The target was a Receptor L-domain domain-containing protein from a Gemmatimonadota bacterium.

Target sequence: MRGIFELDVRSILPLLVALAGCGKDPVAPVVLEEGVVIASPADIAALRERGGAAYIIDGDLQIVGSSLVALKGLEGLRRVEGSVEIWFNDRLESLAGLEGLESVGAGLGPADASPPLPTPAAGKVAHVVEGLLIFENKALRSLEGLKNLASVNGGLALVRNEALTALTDMPHLVEIEGSVDIWFNDALQSLEGLHYLARVRDFLEVSGNGALQSLDGLRGISHVGADLIISNNALLPQSEVWAFAERMVAEGFAGAVIVGDNLAD

Starting nanobody, numbered sequentially along the chain: EVQLVESGGGLVQAGESLRLSCAASGSISGFNYIGWYRQPPGKQREGVAAILNSGTTNYAESVKGRFAISKANAKNTVYLQMNSLRPEDTAVYYCKVHLPFFHYWGQGTQVTVSS

The two are predicted to dock like this:
């Protein structure tokens, strides 16, 4: 073994690459082939037992109506191929425990990755049907736990998290393969944490955030694929919204610009 | 469930006016904005005008000063007044209602402006 490590790297590197590509990596995550619902610490413990140190959920992760304060015990979760839905968790204060999570959604994976979403009746289109969906968590103060998130193949929706005062740095989250919807987060003062985000495939919507004072957290954005909607942010200077929109247009944005009802200045 | 029906399209000569209507067949209370979009022949759909719930309006530069969007709350209807029409305004015009989680599109109405 010592002699192998002392050999010429050029003579053994091709072999090591070939061996690494021959089969499954021995550290490959366990794949859990069904969606998971978490409502209690017992559900976290059960999932941890099934998945061990590193696992993937091939389905949705739903944390709905729980009494959880945090998500400790989920550190082994690496990827969710469906949506991550975190709804109506009245005591949830942070997402601590999700530090292992690197990816949400399968994106444009194989045709057999997930069934197609139901097509709405003629004329109806859903904004956010899959992705990272964080709705109505009354005690949630930050997105701590998401620092290693690198891929969202779907939408990012932060809606009615009334205690959310700040996001967290997400230095690996450069692209959202869907819409960004930031709605009615009454205590949210800043979008700092999203400043590494460069591309949004669909809509960028920031609406109804009554404490939001700046768009500086969106300074890294260079592409929005559909419309830009920034409205009804009572403390956000309207002149700053127009400056942001004008920069986007100068950088090639071609969608509709829908702005208004921010702070008159 | 909301359905949107556009009307008022047709063939007109350059310099003439048309008024498009978009009637909604259900509750749209709580909407963020209602907009008109158009798809010119062989091009992608583009934004034309929008009206926010407050009555604030936005316009594409290409139509500013010629087009006016308005809303009649009692009739659950949004209008697009199109004045001084040009051949470049030829398109299928679509109404959109934008709400939390969903938006609705109409089926479109053709506007053709001849020289």
């Amino acid at each position: 073994m010592r002699g192998i490590f002392e050999l010429d790297v050029r003579s053994i590197l091709p072999l090591l690459v070939a061996l690494a590509g021959c089969g499954k990596d021995p550290v490959a995550p366990v794949v859990l082939e069904e969606g998971v619902v978490i409502a209690s610490p017992a559900d976290i413990a059960a999932l941890r037992e099934r998945g061990g140190a590193a696992y993937i959920i091939d389905g949705d992760l739903q944390i709905v109506g729980s009494s959880l304060v945090a998500l400790k015990g989920l550190e082994g979760l690496r990827r969710v191929e469906g949506s991550v839905e975190i709804w109506f968790n009245d005591r949830l204060e942070s997402l601590a425990g999700l530090e292992g999570l690197e990816s949400v959604g399968a994106g444009l994976g194989p045709a057999d990755a997930s069934p197609p979403l139901p097509t709405p009746a003629a004329g109806k289109v859903a904004h956010v049907v899959e992705g990272l969906l964080i709705f109505e968590n009354k005690a949630l103060r930050s997105l701590e736990g998401l620092k290693n998130l690198a891929s969202v193949n779907g939408g990012l929706a932060l809606v009615r998290n009334e205690a959310l005062t700040a996001l967290t740095d997400m230095p690996h989250l450069v692209e959202i393969e869907g819409s960004v919807d930031i709605w009615f987060n009454d205590a949210l003062q800043s979008l700092e944490g999203l400043h590494y985000l460069a591309r949004v495939r669909d809509f960028l919507e920031v609406s109804g955030n009554g404490a939001l004072q700046s768009l500086d957290g969106l300074r890294g954005i260079s592409h929005v694929g559909a419309d830009l909607i920034i409205s009804n942010n009572a403390l956000l200077p309207q002149s700053e919204v127009w400056a942001f929109a004008e920069r986007m247009v100068a950088e090639g944005f071609a969608g509709a610009v829908i702005v208004g009802d921010n702070l008159a200045d | 469930e909301v359905q949107l029906v556009e009307s008022g399209g047709g063939l007109v000569q350059a310099g003439e006016s048309l008024r498009l209507s978009c009637a909604a067949s259900g509750s749209i209370s709580g909407f963020n904005y209602i907009g008109w979009y158009r798809q010119p022949p062989g091009k992608q759909r583009e934004g034309v005008a929008a009206i926010l719930n407050s009555g604030t309006t936005n316009y594409a530069e290409s139509v500013k000063g010629r087009f006016a969007i308005s809303k009649a709350n009692a009739k659950n209807t949004v209008y697009l007044q199109m004045n001084s029409l040009r051949p470049e305004d030829t398109a299928v015009y679509y109404c959109k209602v934008h709400l939390p989680f969903f938006h609705y599109w109409g089926q479109g109405t053709q506007v053709t402006v001849s020289s």

All structures and binding effects here are computed predictions, not experimental findings.

The first design, T56->N with F101->N, was predicted to bind far worse than the starting nanobody, the initial template. In CDR2, T56 had hydrogen-bonded to target D261, while F101 in CDR3 had rested against target F135 and V159. The mutant could not be placed reliably. A small amide seemed ill suited to that hydrophobic patch, though either mutation could have been responsible.

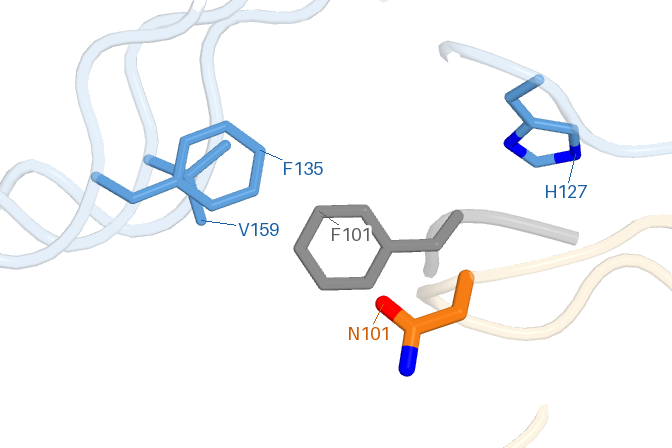
F101->N laid onto the earlier pose near target H127, F135 and V159, with the old side chain gray, the new one orange and target residues blue. The close-ups each come from a single predicted structure, whose polar contacts are dashed; the discussion ignores those that don't recur across predictions.

Per the model, L52->I with K96->N probably lowered affinity sharply. L52 in CDR2 had lain against target I258 and G260; in a shifted pose, isoleucine met S231 and G260. At the base of CDR3, neutral N96 gave up the lysine's salt bridge to target D227, and binder T56 also lost its bond to D261.

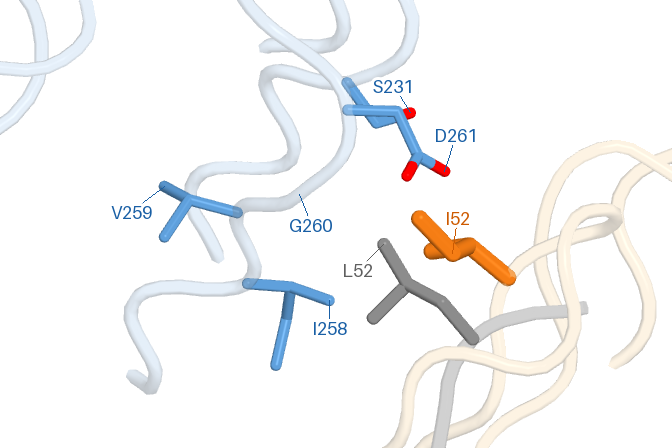
L52->I beside target S231, I258, V259, G260 and D261.

Put simply, Y33->E with Y104->N was expected to make the nanobody stick much less tightly. The CDR1 tyrosine had covered target I229 and I258, whereas glutamate only grazed I229. Putting a charge against those isoleucines was plausibly costly. The pose moved, and position 104 traded a faint contact with target K124 for packing against A126.

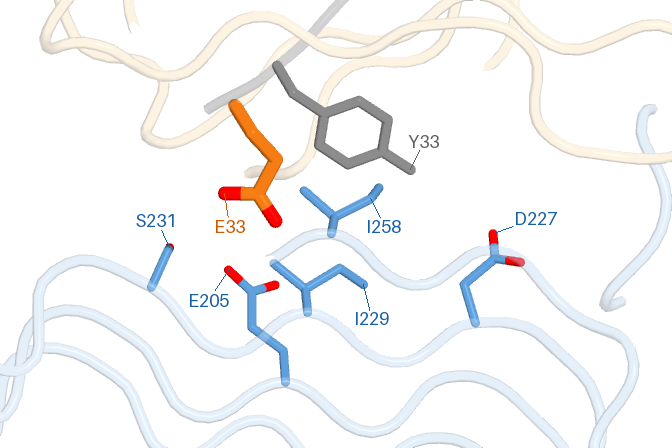
Y33->E near target E205, D227, I229, S231 and I258.

The predicted affinity conferred by L52->N with H98->F trailed the template's by a wide margin, and no trustworthy pose emerged. Phenylalanine could not reproduce the hydrogen bond from H98 in CDR3 to target E205, and asparagine made position 52 polar where leucine had met target I258. Either change might have sufficed.

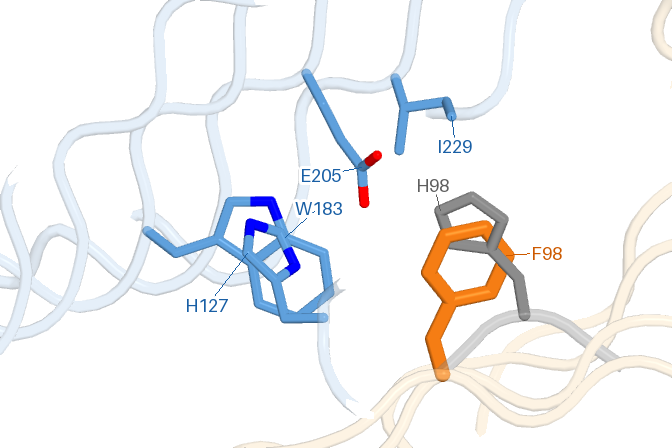
H98->F among target H127, W183, E205 and I229.

Applied to the template, H98->N with L99->V was predicted to be highly detrimental. N98 kept the hydrogen bond to target E205 and added packing against W183, which residue 99 only brushed before and after. The pose shifted and binder L52 left target I258, but these contacts did little to explain so large a drop.

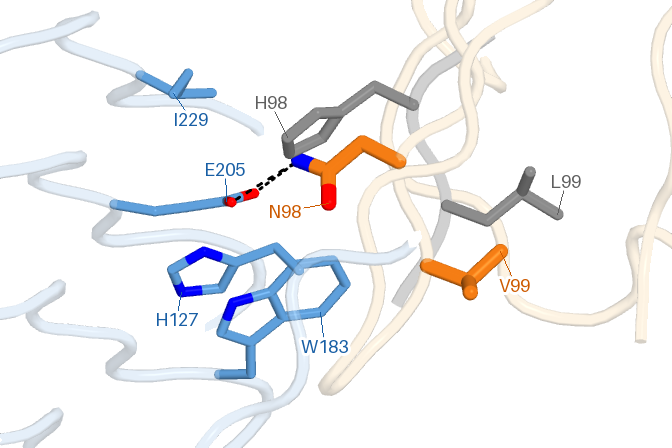
H98->N and L99->V near target H127, W183, E205 and I229.

For the S54->Q and F101->Y design, predicted affinity improved. Y101 retained the ring's contacts with target F135 and V159, added hydrogen bonds to E136 and R160, and paired its backbone with that of H127. Tyrosine seemed to suit a hydrophobic patch with a polar rim. In CDR2, Q54 lay against target D261 and replaced the serine's hydrogen bond with a backbone one. Binder K96 lost its salt bridge to D227, which was therefore apparently dispensable. Both mutations entered the template, their separate contributions unknown.

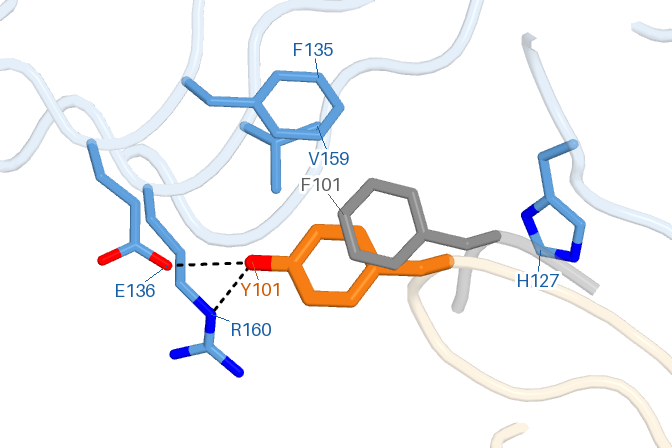
F101->Y with target H127, F135, E136, V159 and R160.

Next came A50->M with F102->S, a large predicted regression from the new template, with no dependable pose. A50 in CDR2 had sat against target I258, perhaps leaving no room for methionine. F102 in CDR3 had leaned on target K124 and made a backbone hydrogen bond to H127; serine removed its aromatic surface.

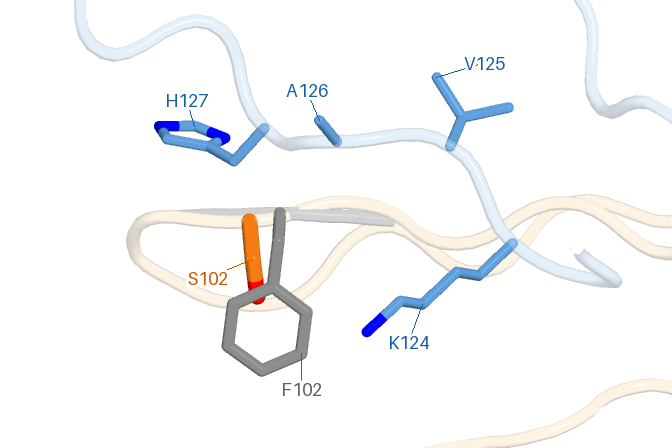
F102->S beside target K124, V125, A126 and H127.

According to the model, P100->K with F102->Y probably weakened binding greatly, and the complex could not be modelled with confidence. P100 had nestled against target W183 and F184, its backbone bonding to H127. Lysine replaced that rigid ring with a flexible, charged chain. Y102 added only a hydroxyl near target K124, but its effect could not be separated.

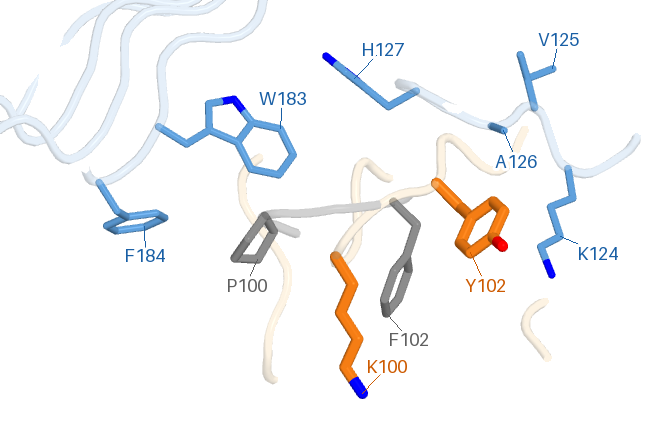
P100->K and F102->Y near target K124, V125, A126, H127, W183 and F184.

In plain terms, H98->N with P100->M was expected to loosen the nanobody's grip. N98 again bonded to target E205 and touched W183. In the shifted pose, M100 merely skimmed target V159, R160 and W183, losing the proline's close aromatic contacts and backbone bond. Hydrophobicity alone did not appear to replace proline's shape.

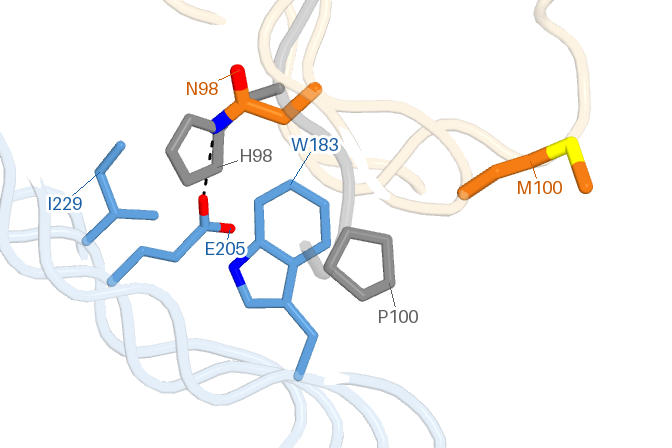
H98->N and P100->M near target W183, E205 and I229, with the old binder laid onto the new pose.

The computed affinity with Y101->L and F102->Q fell far short of the template's. Leucine still reached target F135 and V159 but lost the hydrogen bonds to E136 and R160, and its backbone paired with V129 instead of H127. Q102 lost the packing against target K124 and scarcely met H127. Without these rings, CDR3 seemed to slip along the target strand.

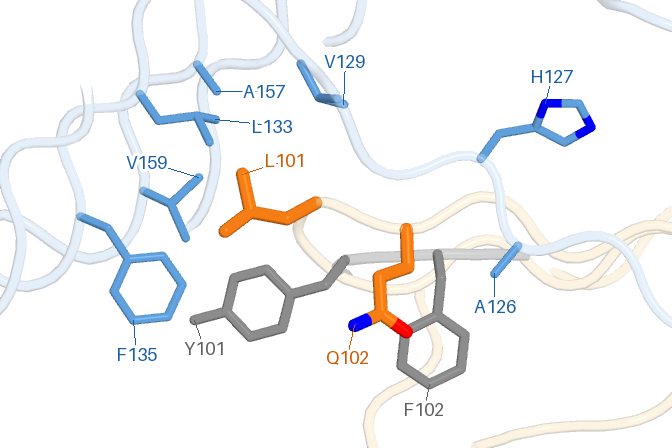
Y101->L and F102->Q with target A126, H127, V129, L133, F135, A157 and V159.

On the same template, Q54->K with H98->N was predicted to benefit binding. K54 kept the glutamine's packing and backbone bond with target D261; its charge may have suited that acidic residue, although no salt bridge appeared. N98 preserved the bond to target E205, turned histidine's packing against H127 into a hydrogen bond, and touched W183. Binder L52 lost target I258, and Y101 its bond to R160. Both mutations were carried forward. The earlier losses with N98 may thus have come from the accompanying mutations, though it was never tested alone.

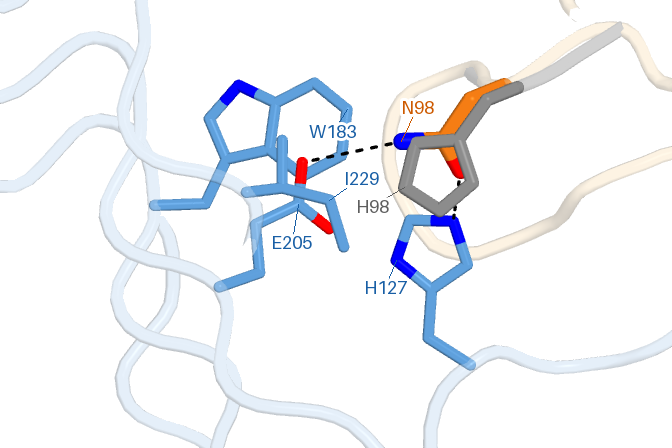
H98->N among target H127, W183, E205 and I229.

For the K54->N and F102->I design, predicted affinity declined steeply, and the binding mode was uncertain. K54 had lain against target D261, and F102 along K124, V125 and A126. Asparagine removed length and charge, while branched isoleucine may have fitted that strand less well than a flat ring.

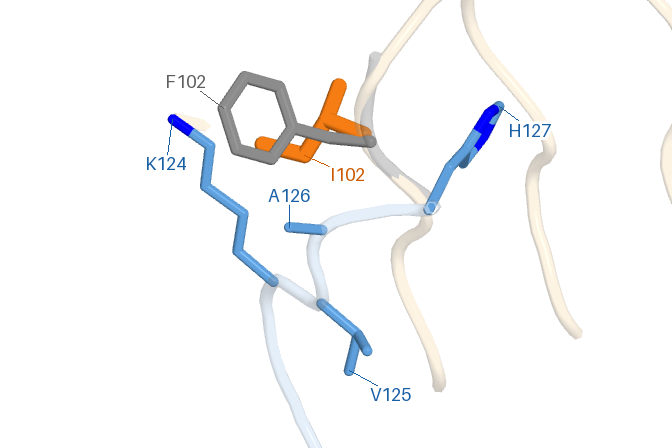
F102->I laid onto the earlier pose beside target K124, V125, A126 and H127.

L99->I with P100->E was a predicted step down from the template. E100 formed a salt bridge with target R160 and kept F184, but lost W183. I99 lost the leucine's backbone bond to target H127 and made no steady contact; as with valine, branching near the backbone may have disturbed the loop. Binder N32 also lost its bonds to target E205 and S207, and N98 its bond to H127. The new salt bridge apparently did not compensate.

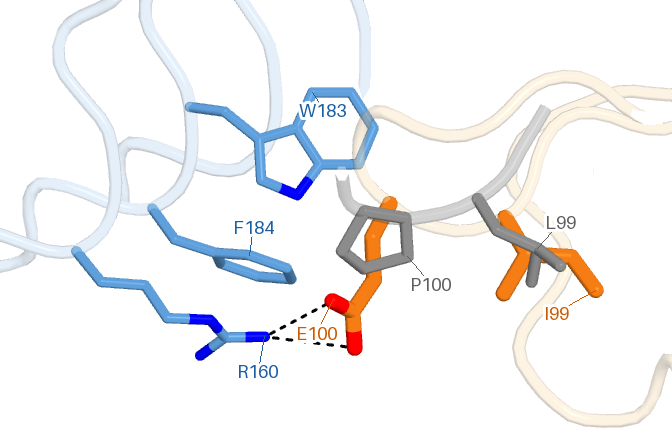
L99->I and P100->E near target R160, W183 and F184.

The model indicated that L52->M with P100->W probably cut affinity severely, leaving no credible pose. L52 had fitted against target G260 and D261, and P100 against W183 and F184. Tryptophan may have been too bulky or, like the other replacements, lacked proline's backbone constraint; methionine's share was unresolved.

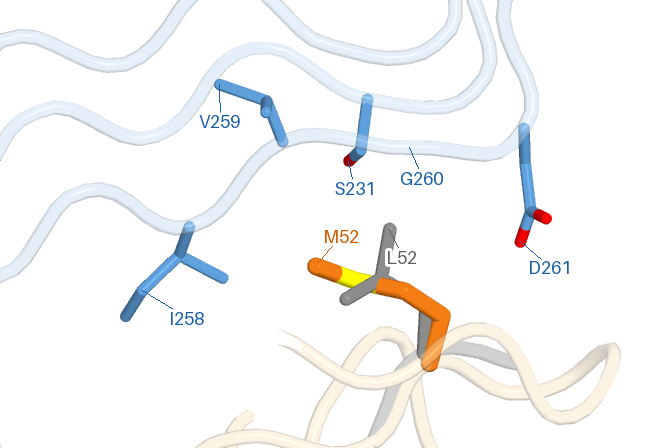
L52->M beside target S231, I258, V259, G260 and D261.

The best design carried S54->K, H98->N and F101->Y. It had a confidently modelled interface and was predicted to bind far better than the starting nanobody.

Final sequence: EVQLVESGGGLVQAGESLRLSCAASGSISGFNYIGWYRQPPGKQREGVAAILNKGTTNYAESVKGRFAISKANAKNTVYLQMNSLRPEDTAVYYCKVNLPYFHYWGQGTQVTVSS

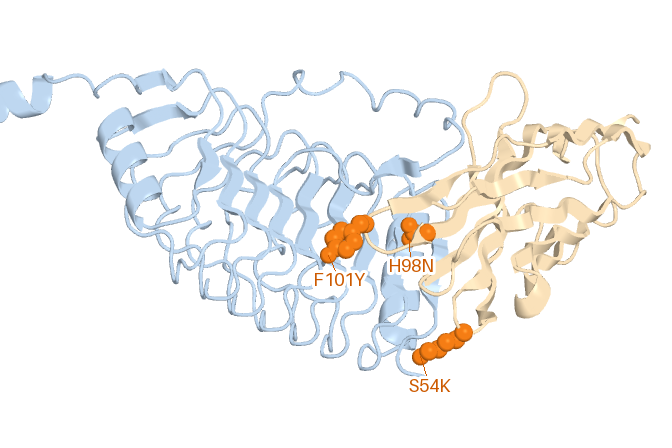
The final complex, with the target pale blue, the binder pale orange and side chains that differ from the start as orange spheres.

For this target, the predictions favored a CDR3 whose backbone bonds along target G123 to H127. They favored a small polar side chain at binder position 98 for target E205 and H127, leucine at 99, and proline at 100 against W183 and F184. Tyrosine at 101 covered target F135 and V159 while bonding to E136, and phenylalanine at 102 lay along K124 to A126.

Elsewhere, the favored binder kept Y33 over target I229 and I258, a small A50 against I258, and L52 against G260. Polar groups served at N32 for target E205, Y37 for D227, and T56 for D261, with lysine at 54 alongside.

The predictions argued against charge at binder position 33, branching near the backbone at 99, losing the ring at 101, and replacing L52, P100 or F102, even conservatively. Because every design paired mutations, these preferences remained inferences.